# Side-chain swaps in a minibinder against a HicB family antitoxin

The target is a type II toxin-antitoxin system HicB family antitoxin from Flavobacteriaceae.

Target sequence: MKLSKTLLTAIVEKTGTGFSAYIKEMDGVIAVGDSLAELKNSLNESLFHHLDYLNETEGSELSTDDYTIDYHIDLQQFFDYFKVINKSAFAESYLHINKSLFRQYTKGITSLSDKKLKKISTGLHQLAHELDDISLIS

Starting binder sequence: NPKPYRLIIFRFRVELESGEILEMPPFIFAVLNASAADVSDEVRRALARQFPDSVAVTLLEVRQ

This is the structural model for those sequences.
Amino acid sequence: MKLSKTLLTAIVEKTGTGFSAYIKEMDGVIAVGDSLAELKNSLNESLFHHLDYLNETEGSELSTDDYTIDYHIDLQQFFDYFKVINKSAFAESYLHINKSLFRQYTKGITSLSDKKLKKISTGLHQLAHELDDISLIS
Amino acid sequence: NPKPYRLIIFRFRVELESGEILEMPPFIFAVLNASAADVSDEVRRALARQFPDSVAVTLLEVRQ
């Protein structure tokens, strides 16, 4: 019996109405949403319907509980959406890289190694983790 | 109260370079402000990205 979930990859694209995504590993699992939060909800619903279809037509017993979705989005598109993130402050405080170089990365002018992309992703995760359980008082 | 969103159902067909025809399961979306045309265009584009060797992605049906 497997105890781990199967990893799925959602390829996210920023669009005129918000976002779209498709699952790389499953044909025809697609969603749209006007925010990343809505997109994630919509994609999980699309996955549920897709699995339900497969269960009915192929006799499978697939559940969304058996999957984890990892969301991949272009760096430039991500920071075009998340303007609330101050790029200079983020580069200095979480990445410890030169702010001008980081700005070039987010504009797509300079290509990035996979290692640097992972460093940036890790910085985003660290920021999110630090915020997750904060409640404000006055 | 409310959230007067609309359910929109799309059916698409994807034709591959091989000549194989893929009939997609229906897509069901709850939309608040986006038009059905805008949503269908985004779905069509996403399907084209998923199937880069497709020669056609055709909207077969829209239900609202």

All structures and outcomes here are computed predictions, not laboratory measurements.

## A30R and E42D

With A30R and E42D, predicted affinity for the target increases. Binder A30, on a strand, has no steady partner, whereas R30 forms a salt bridge with target E45. On the binder helix, E42 hydrogen-bonds to target T15 and T17; the shorter D42 keeps the T17 bond and still rests against T15. The new charge pair is a plausible cause, though this mutant cannot separate the swaps. Both enter the baseline, the design on which the next mutant is built.

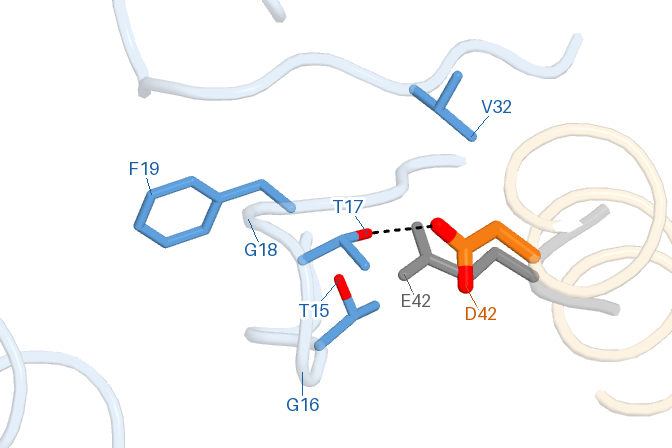
E42D near target T15, T17 and V32, with the old side chain gray, the new one orange and target residues blue. Here and below, any dashes link polar atoms that lie close in one sampled model; the discussion ignores those that don't recur across predictions.

## F29W and R49Y

When F29W and R49Y are applied, binding is expected to weaken sharply. In the baseline, binder F29 lies against target strand residues I30 and A31, while binder R49 touches target Y22 and forms a salt bridge with E13. Tryptophan may crowd the strand, and tyrosine cannot replace the charge, but the mutant has no reliable placement to check either idea against. The baseline stands.

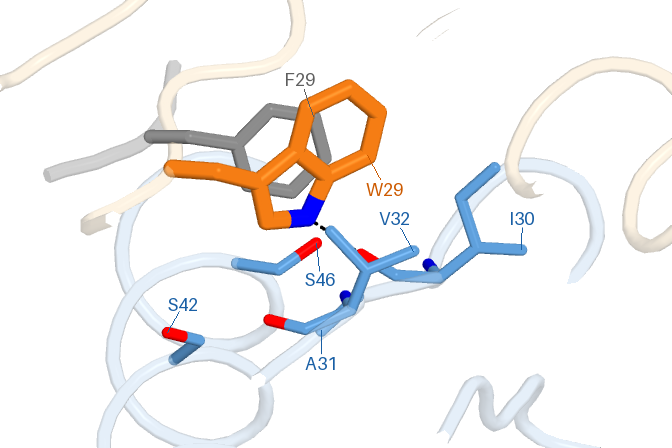
F29W beside target I30, A31 and V32.

## L32Y and A46W

L32Y with A46W seems to diminish modelled affinity greatly. Binder loop residue L32 has no lasting target contact, while A46 on the helix sits against target I30. The mutant cannot be placed with confidence, perhaps because an indole ring overfills a space suited to a methyl group. Neither swap is kept.

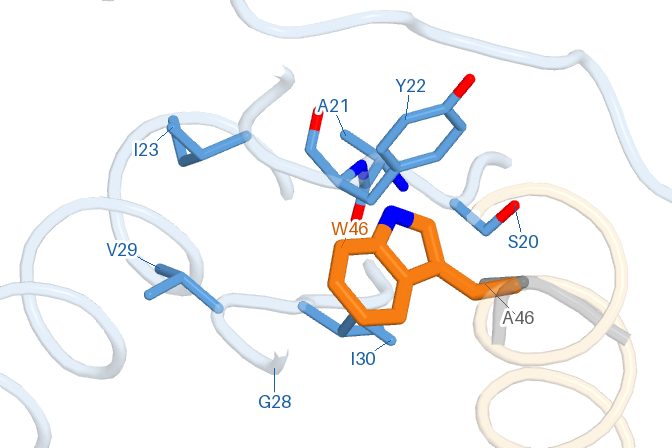
A46W laid onto the baseline pose, near target Y22, G28 and I30.

## A34M

With A34M, computed affinity rises. Binder A34, in a loop, only grazes target D34, whereas methionine reaches target V32 and G33. Its long, flexible side chain probably covers nonpolar surface that alanine leaves open. Elsewhere, binder Y5 gains a hydrogen bond to target E38, and binder V43 meets target I30. This mutant becomes the baseline.

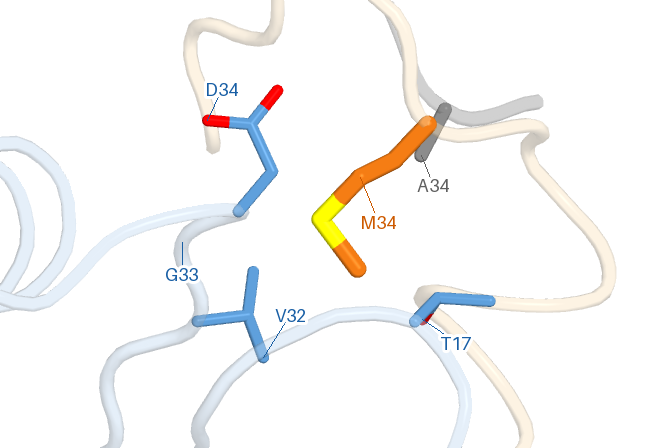
A34M beside target V32, G33 and D34.

## V43L and L59Q

Once V43L and L59Q are made, binding is predicted to weaken. Binder V43 touches target I30, and leucine extends that contact to A31 and V32. However, binder F29 loses target I30 and picks up S42, binder F27 leaves target G28, and binder Y5 loses its bond to target E38. Binder position 59 has no steady partner in either form. Leucine may be displacing its neighbours, although an effect of Q59 on the fold cannot be excluded. Both swaps are dropped.

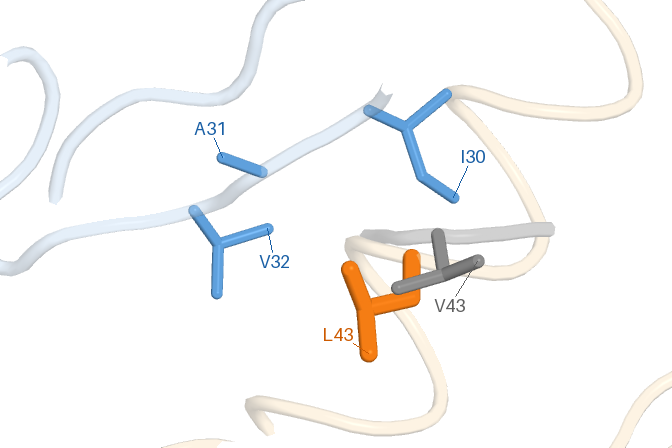
V43L beside target I30, A31 and V32.

## M24F

M24F appears to enhance predicted affinity. Binder M24 merely brushes target loop residues D27 and G28, while phenylalanine settles against both. Glycine leaves the backbone exposed, which may suit a flat, rigid ring. F24 joins the baseline.

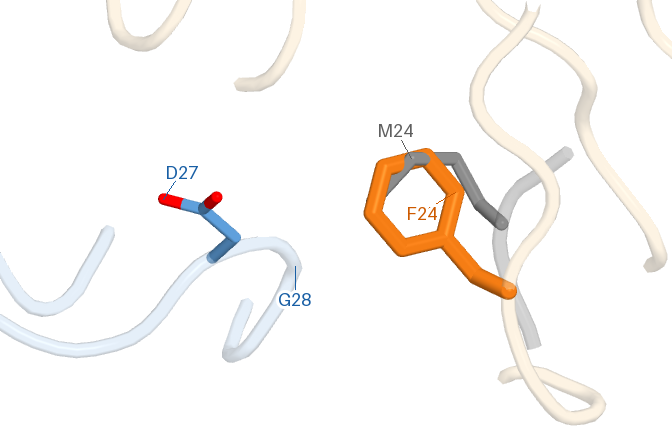
M24F beside target D27 and G28.

## A46W and F51R

With A46W and F51R, predicted affinity falls steeply. In the baseline, binder A46 meets target I30 and binder F51 lies against target D27. Arginine could in principle pair with that aspartate, but no trustworthy arrangement emerges. The recurrence of W46 points toward crowding without isolating it. The baseline is unchanged.

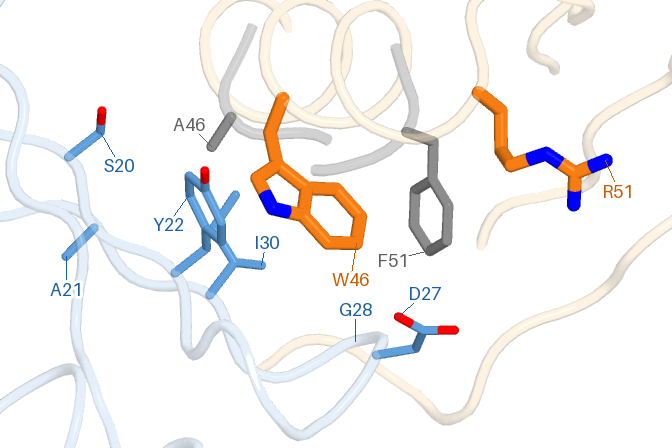
A46W and F51R near target Y22, D27 and I30.

## F24H and M34E

When F24H and M34E are introduced, modelled binding weakens greatly. Binder F24 covers target D27 and G28, and binder M34 lies along target V32, G33 and D34. Histidine offers a smaller, more polar ring, and glutamate would bring negative charge near target D34. Either could be costly, but the mutant's position is too uncertain to tell. Neither is retained.

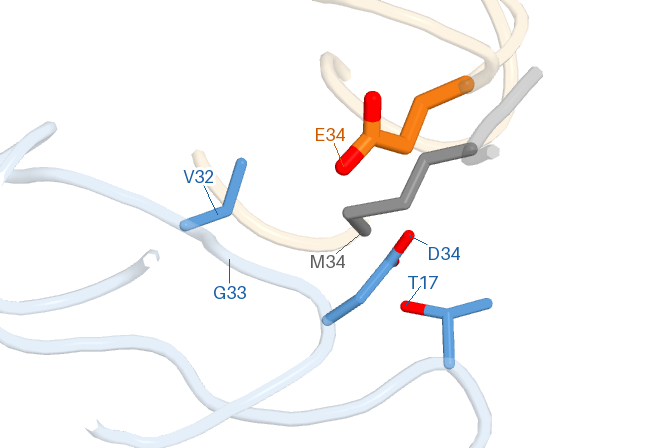
M34E beside target V32, G33 and D34.

## S40G

S40G seems to leave computed affinity about intact. Neither serine nor glycine at this binder helix position makes steady contact with the target, consistent with the neutral result. The baseline keeps S40.

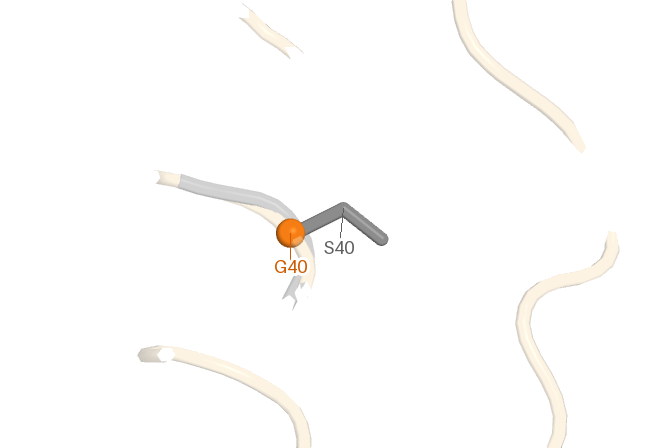
S40G, with no target residue close enough to draw.

## I28Q

Following I28Q, affinity is expected to decrease. Binder strand residue I28 rests against target helix residue H49, which glutamine scarcely reaches. Binder N33 gains a backbone hydrogen bond to target D34, but this apparently does not compensate for losing a nonpolar surface against the histidine ring. I28 stays.

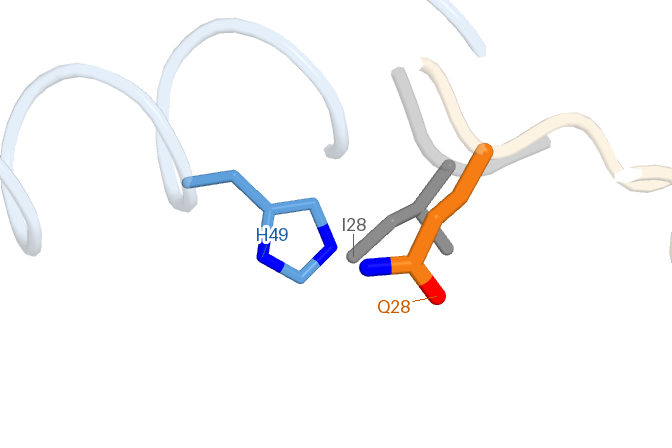
I28Q beside target H49.

## Y5S and A46Y

When Y5S and A46Y are applied, predicted binding weakens severely. Serine loses the hydrogen bond and packing that binder Y5 makes with target E38. Binder Y46 keeps target I30, adds Y22 and G28, and hydrogen-bonds to the G28 backbone. Yet the binder shifts: its F24 leaves target D27 and G28, and its I28 leaves target H49, while new backbone bonds form to target D34. The large ring may gain its contacts at the expense of the wider fit, though losing Y5 could also matter. The mutant is set aside.

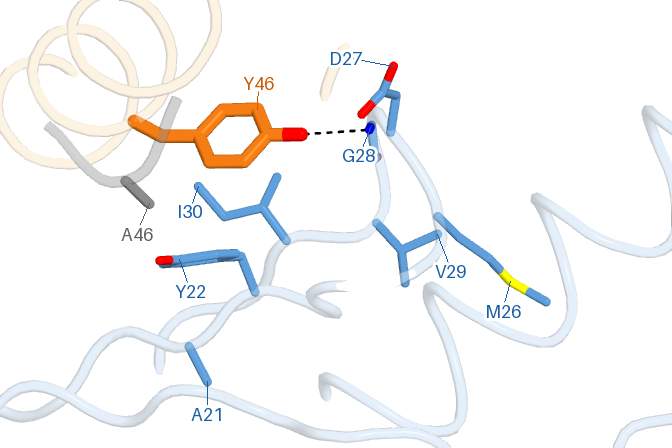
A46Y near target Y22, G28 and I30.

## D42E

D42E appears to leave predicted affinity much the same. Here both acids hydrogen-bond to target T15 and T17. Glutamate also touches target V32, while packing is lost between binder Y5 and target E38, and between binder D38 and target T17. Either length seems to serve, hinting that A30R supplied the first mutant's gain. The baseline keeps D42.

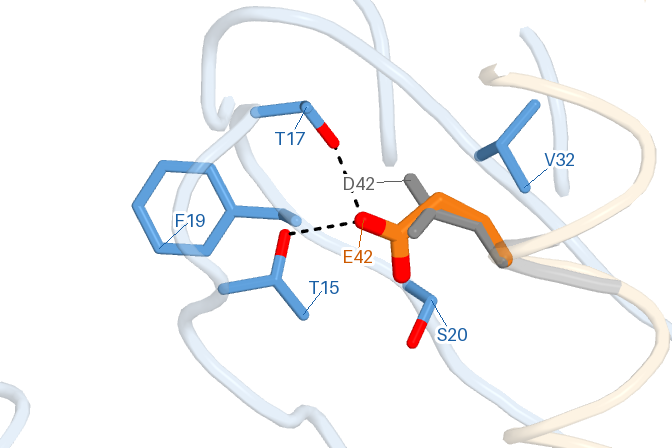
D42E near target T15, T17 and V32.

## L32R

With L32R, modelled affinity increases. In this baseline, binder L32 touches target E38, whereas arginine has no steady partner, so the contacts do not explain the gain. Longer-range attraction to this acidic part of the target is one possibility. R32 is carried forward.

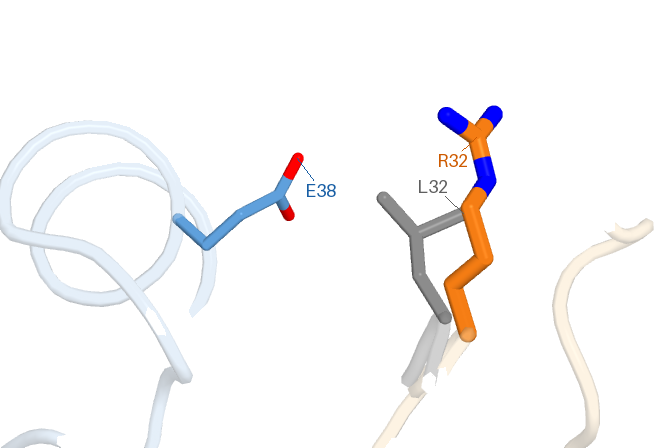
L32R near target E38.

## D42A

When D42A is made, binding is expected to weaken greatly. Binder D42 touches and hydrogen-bonds to target T15; alanine only skims T15, S20 and V32. The binder loop at positions 32 to 34 gains contacts, but binder F24, P25 and F27 lose target D27, Y53 and G28, respectively. Since glutamate is tolerated, a carboxylate accepting hydrogen bonds here probably helps hold the binder in register. D42 remains.

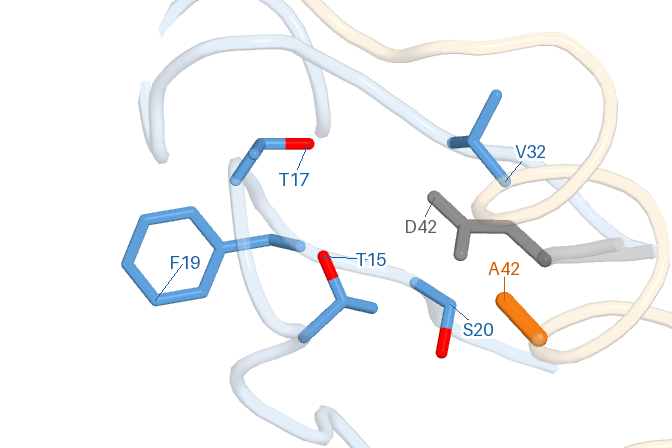
D42A near target T15, S20 and V32.

## N33G

N33G seems to make little difference to computed affinity. Binder N33 hydrogen-bonds to target D34, with which glycine has only marginal contact. Such a loop bond may be worth little when water can replace it. The baseline retains N33.

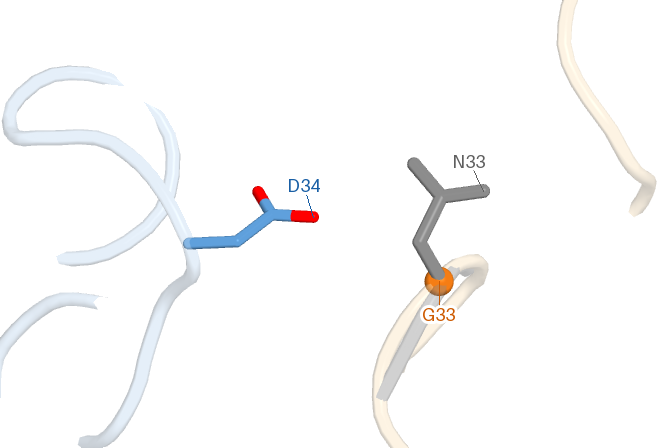
N33G beside target D34.

## L47W

With L47W, predicted affinity drops sharply. Binder L47 sits against target I30; tryptophan keeps that contact and adds G28, but neighbouring binder A46 loses I30. Binder R32 gains a salt bridge with target E38, and backbone bonds from binder R32 and N33 to target D34 replace the earlier N33 bond. These additions apparently cannot offset a bulky ring wedged beneath the helix. L47 is kept.

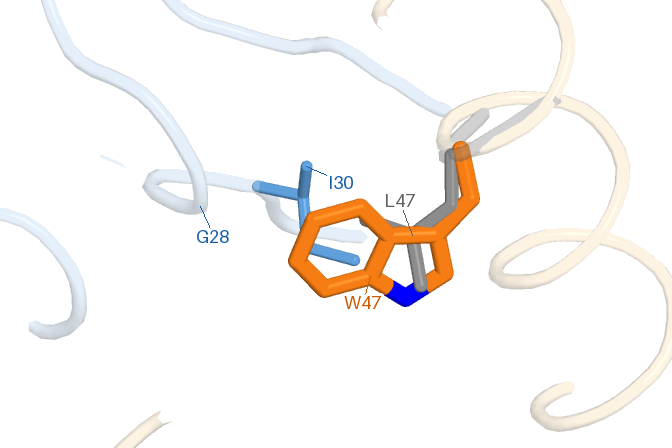
L47W beside target G28 and I30.

## The resulting design

The best design of the series carries M24F, A30R, L32R, A34M and E42D. It ranks far above the start in predicted binding, and its interface is modelled with confidence.

Final binder sequence: NPKPYRLIIFRFRVELESGEILEFPPFIFRVRNMSAADVSDDVRRALARQFPDSVAVTLLEVRQ

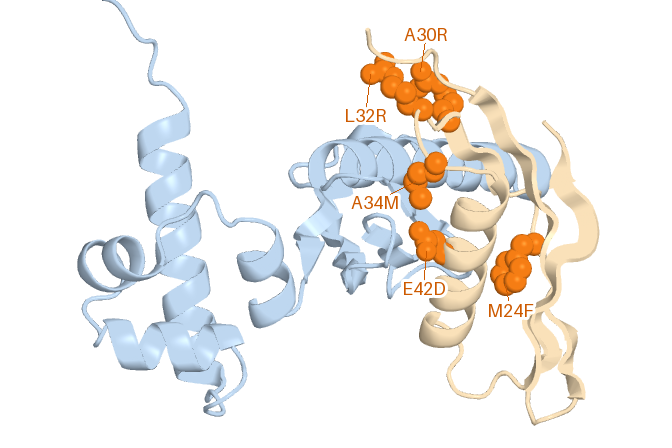
The final complex, with the target pale blue, the binder pale orange and side chains that differ from the start as orange spheres.

## What this target wants from a binder

The predictions favor close nonpolar cover over target I30 to V32, supplied by binder F27, F29, V39, V43, A46 and L47. Around this core, single swaps support binder F24 against target D27 and G28, binder I28 against target H49, and binder M34 against target V32 and G33.

Among polar groups, they favor either acid at binder position 42, facing target T15 and T17, and arginine at binder position 32, for unclear reasons. Binder R30 and R49 pair with target E45 and E13, and binder Q50 bonds to the target backbone, though none is tested alone. Binder positions 33 and 40 tolerate glycine.

The predictions disfavor removing the acid at binder position 42, making position 28 polar, or enlarging core residues. The case against bulk is direct at position 47 and only suggestive at 29, 43 and 46, where the swaps come in pairs. On this surface, a larger side chain seems to help when it extends the edge of the interface without disturbing the centre.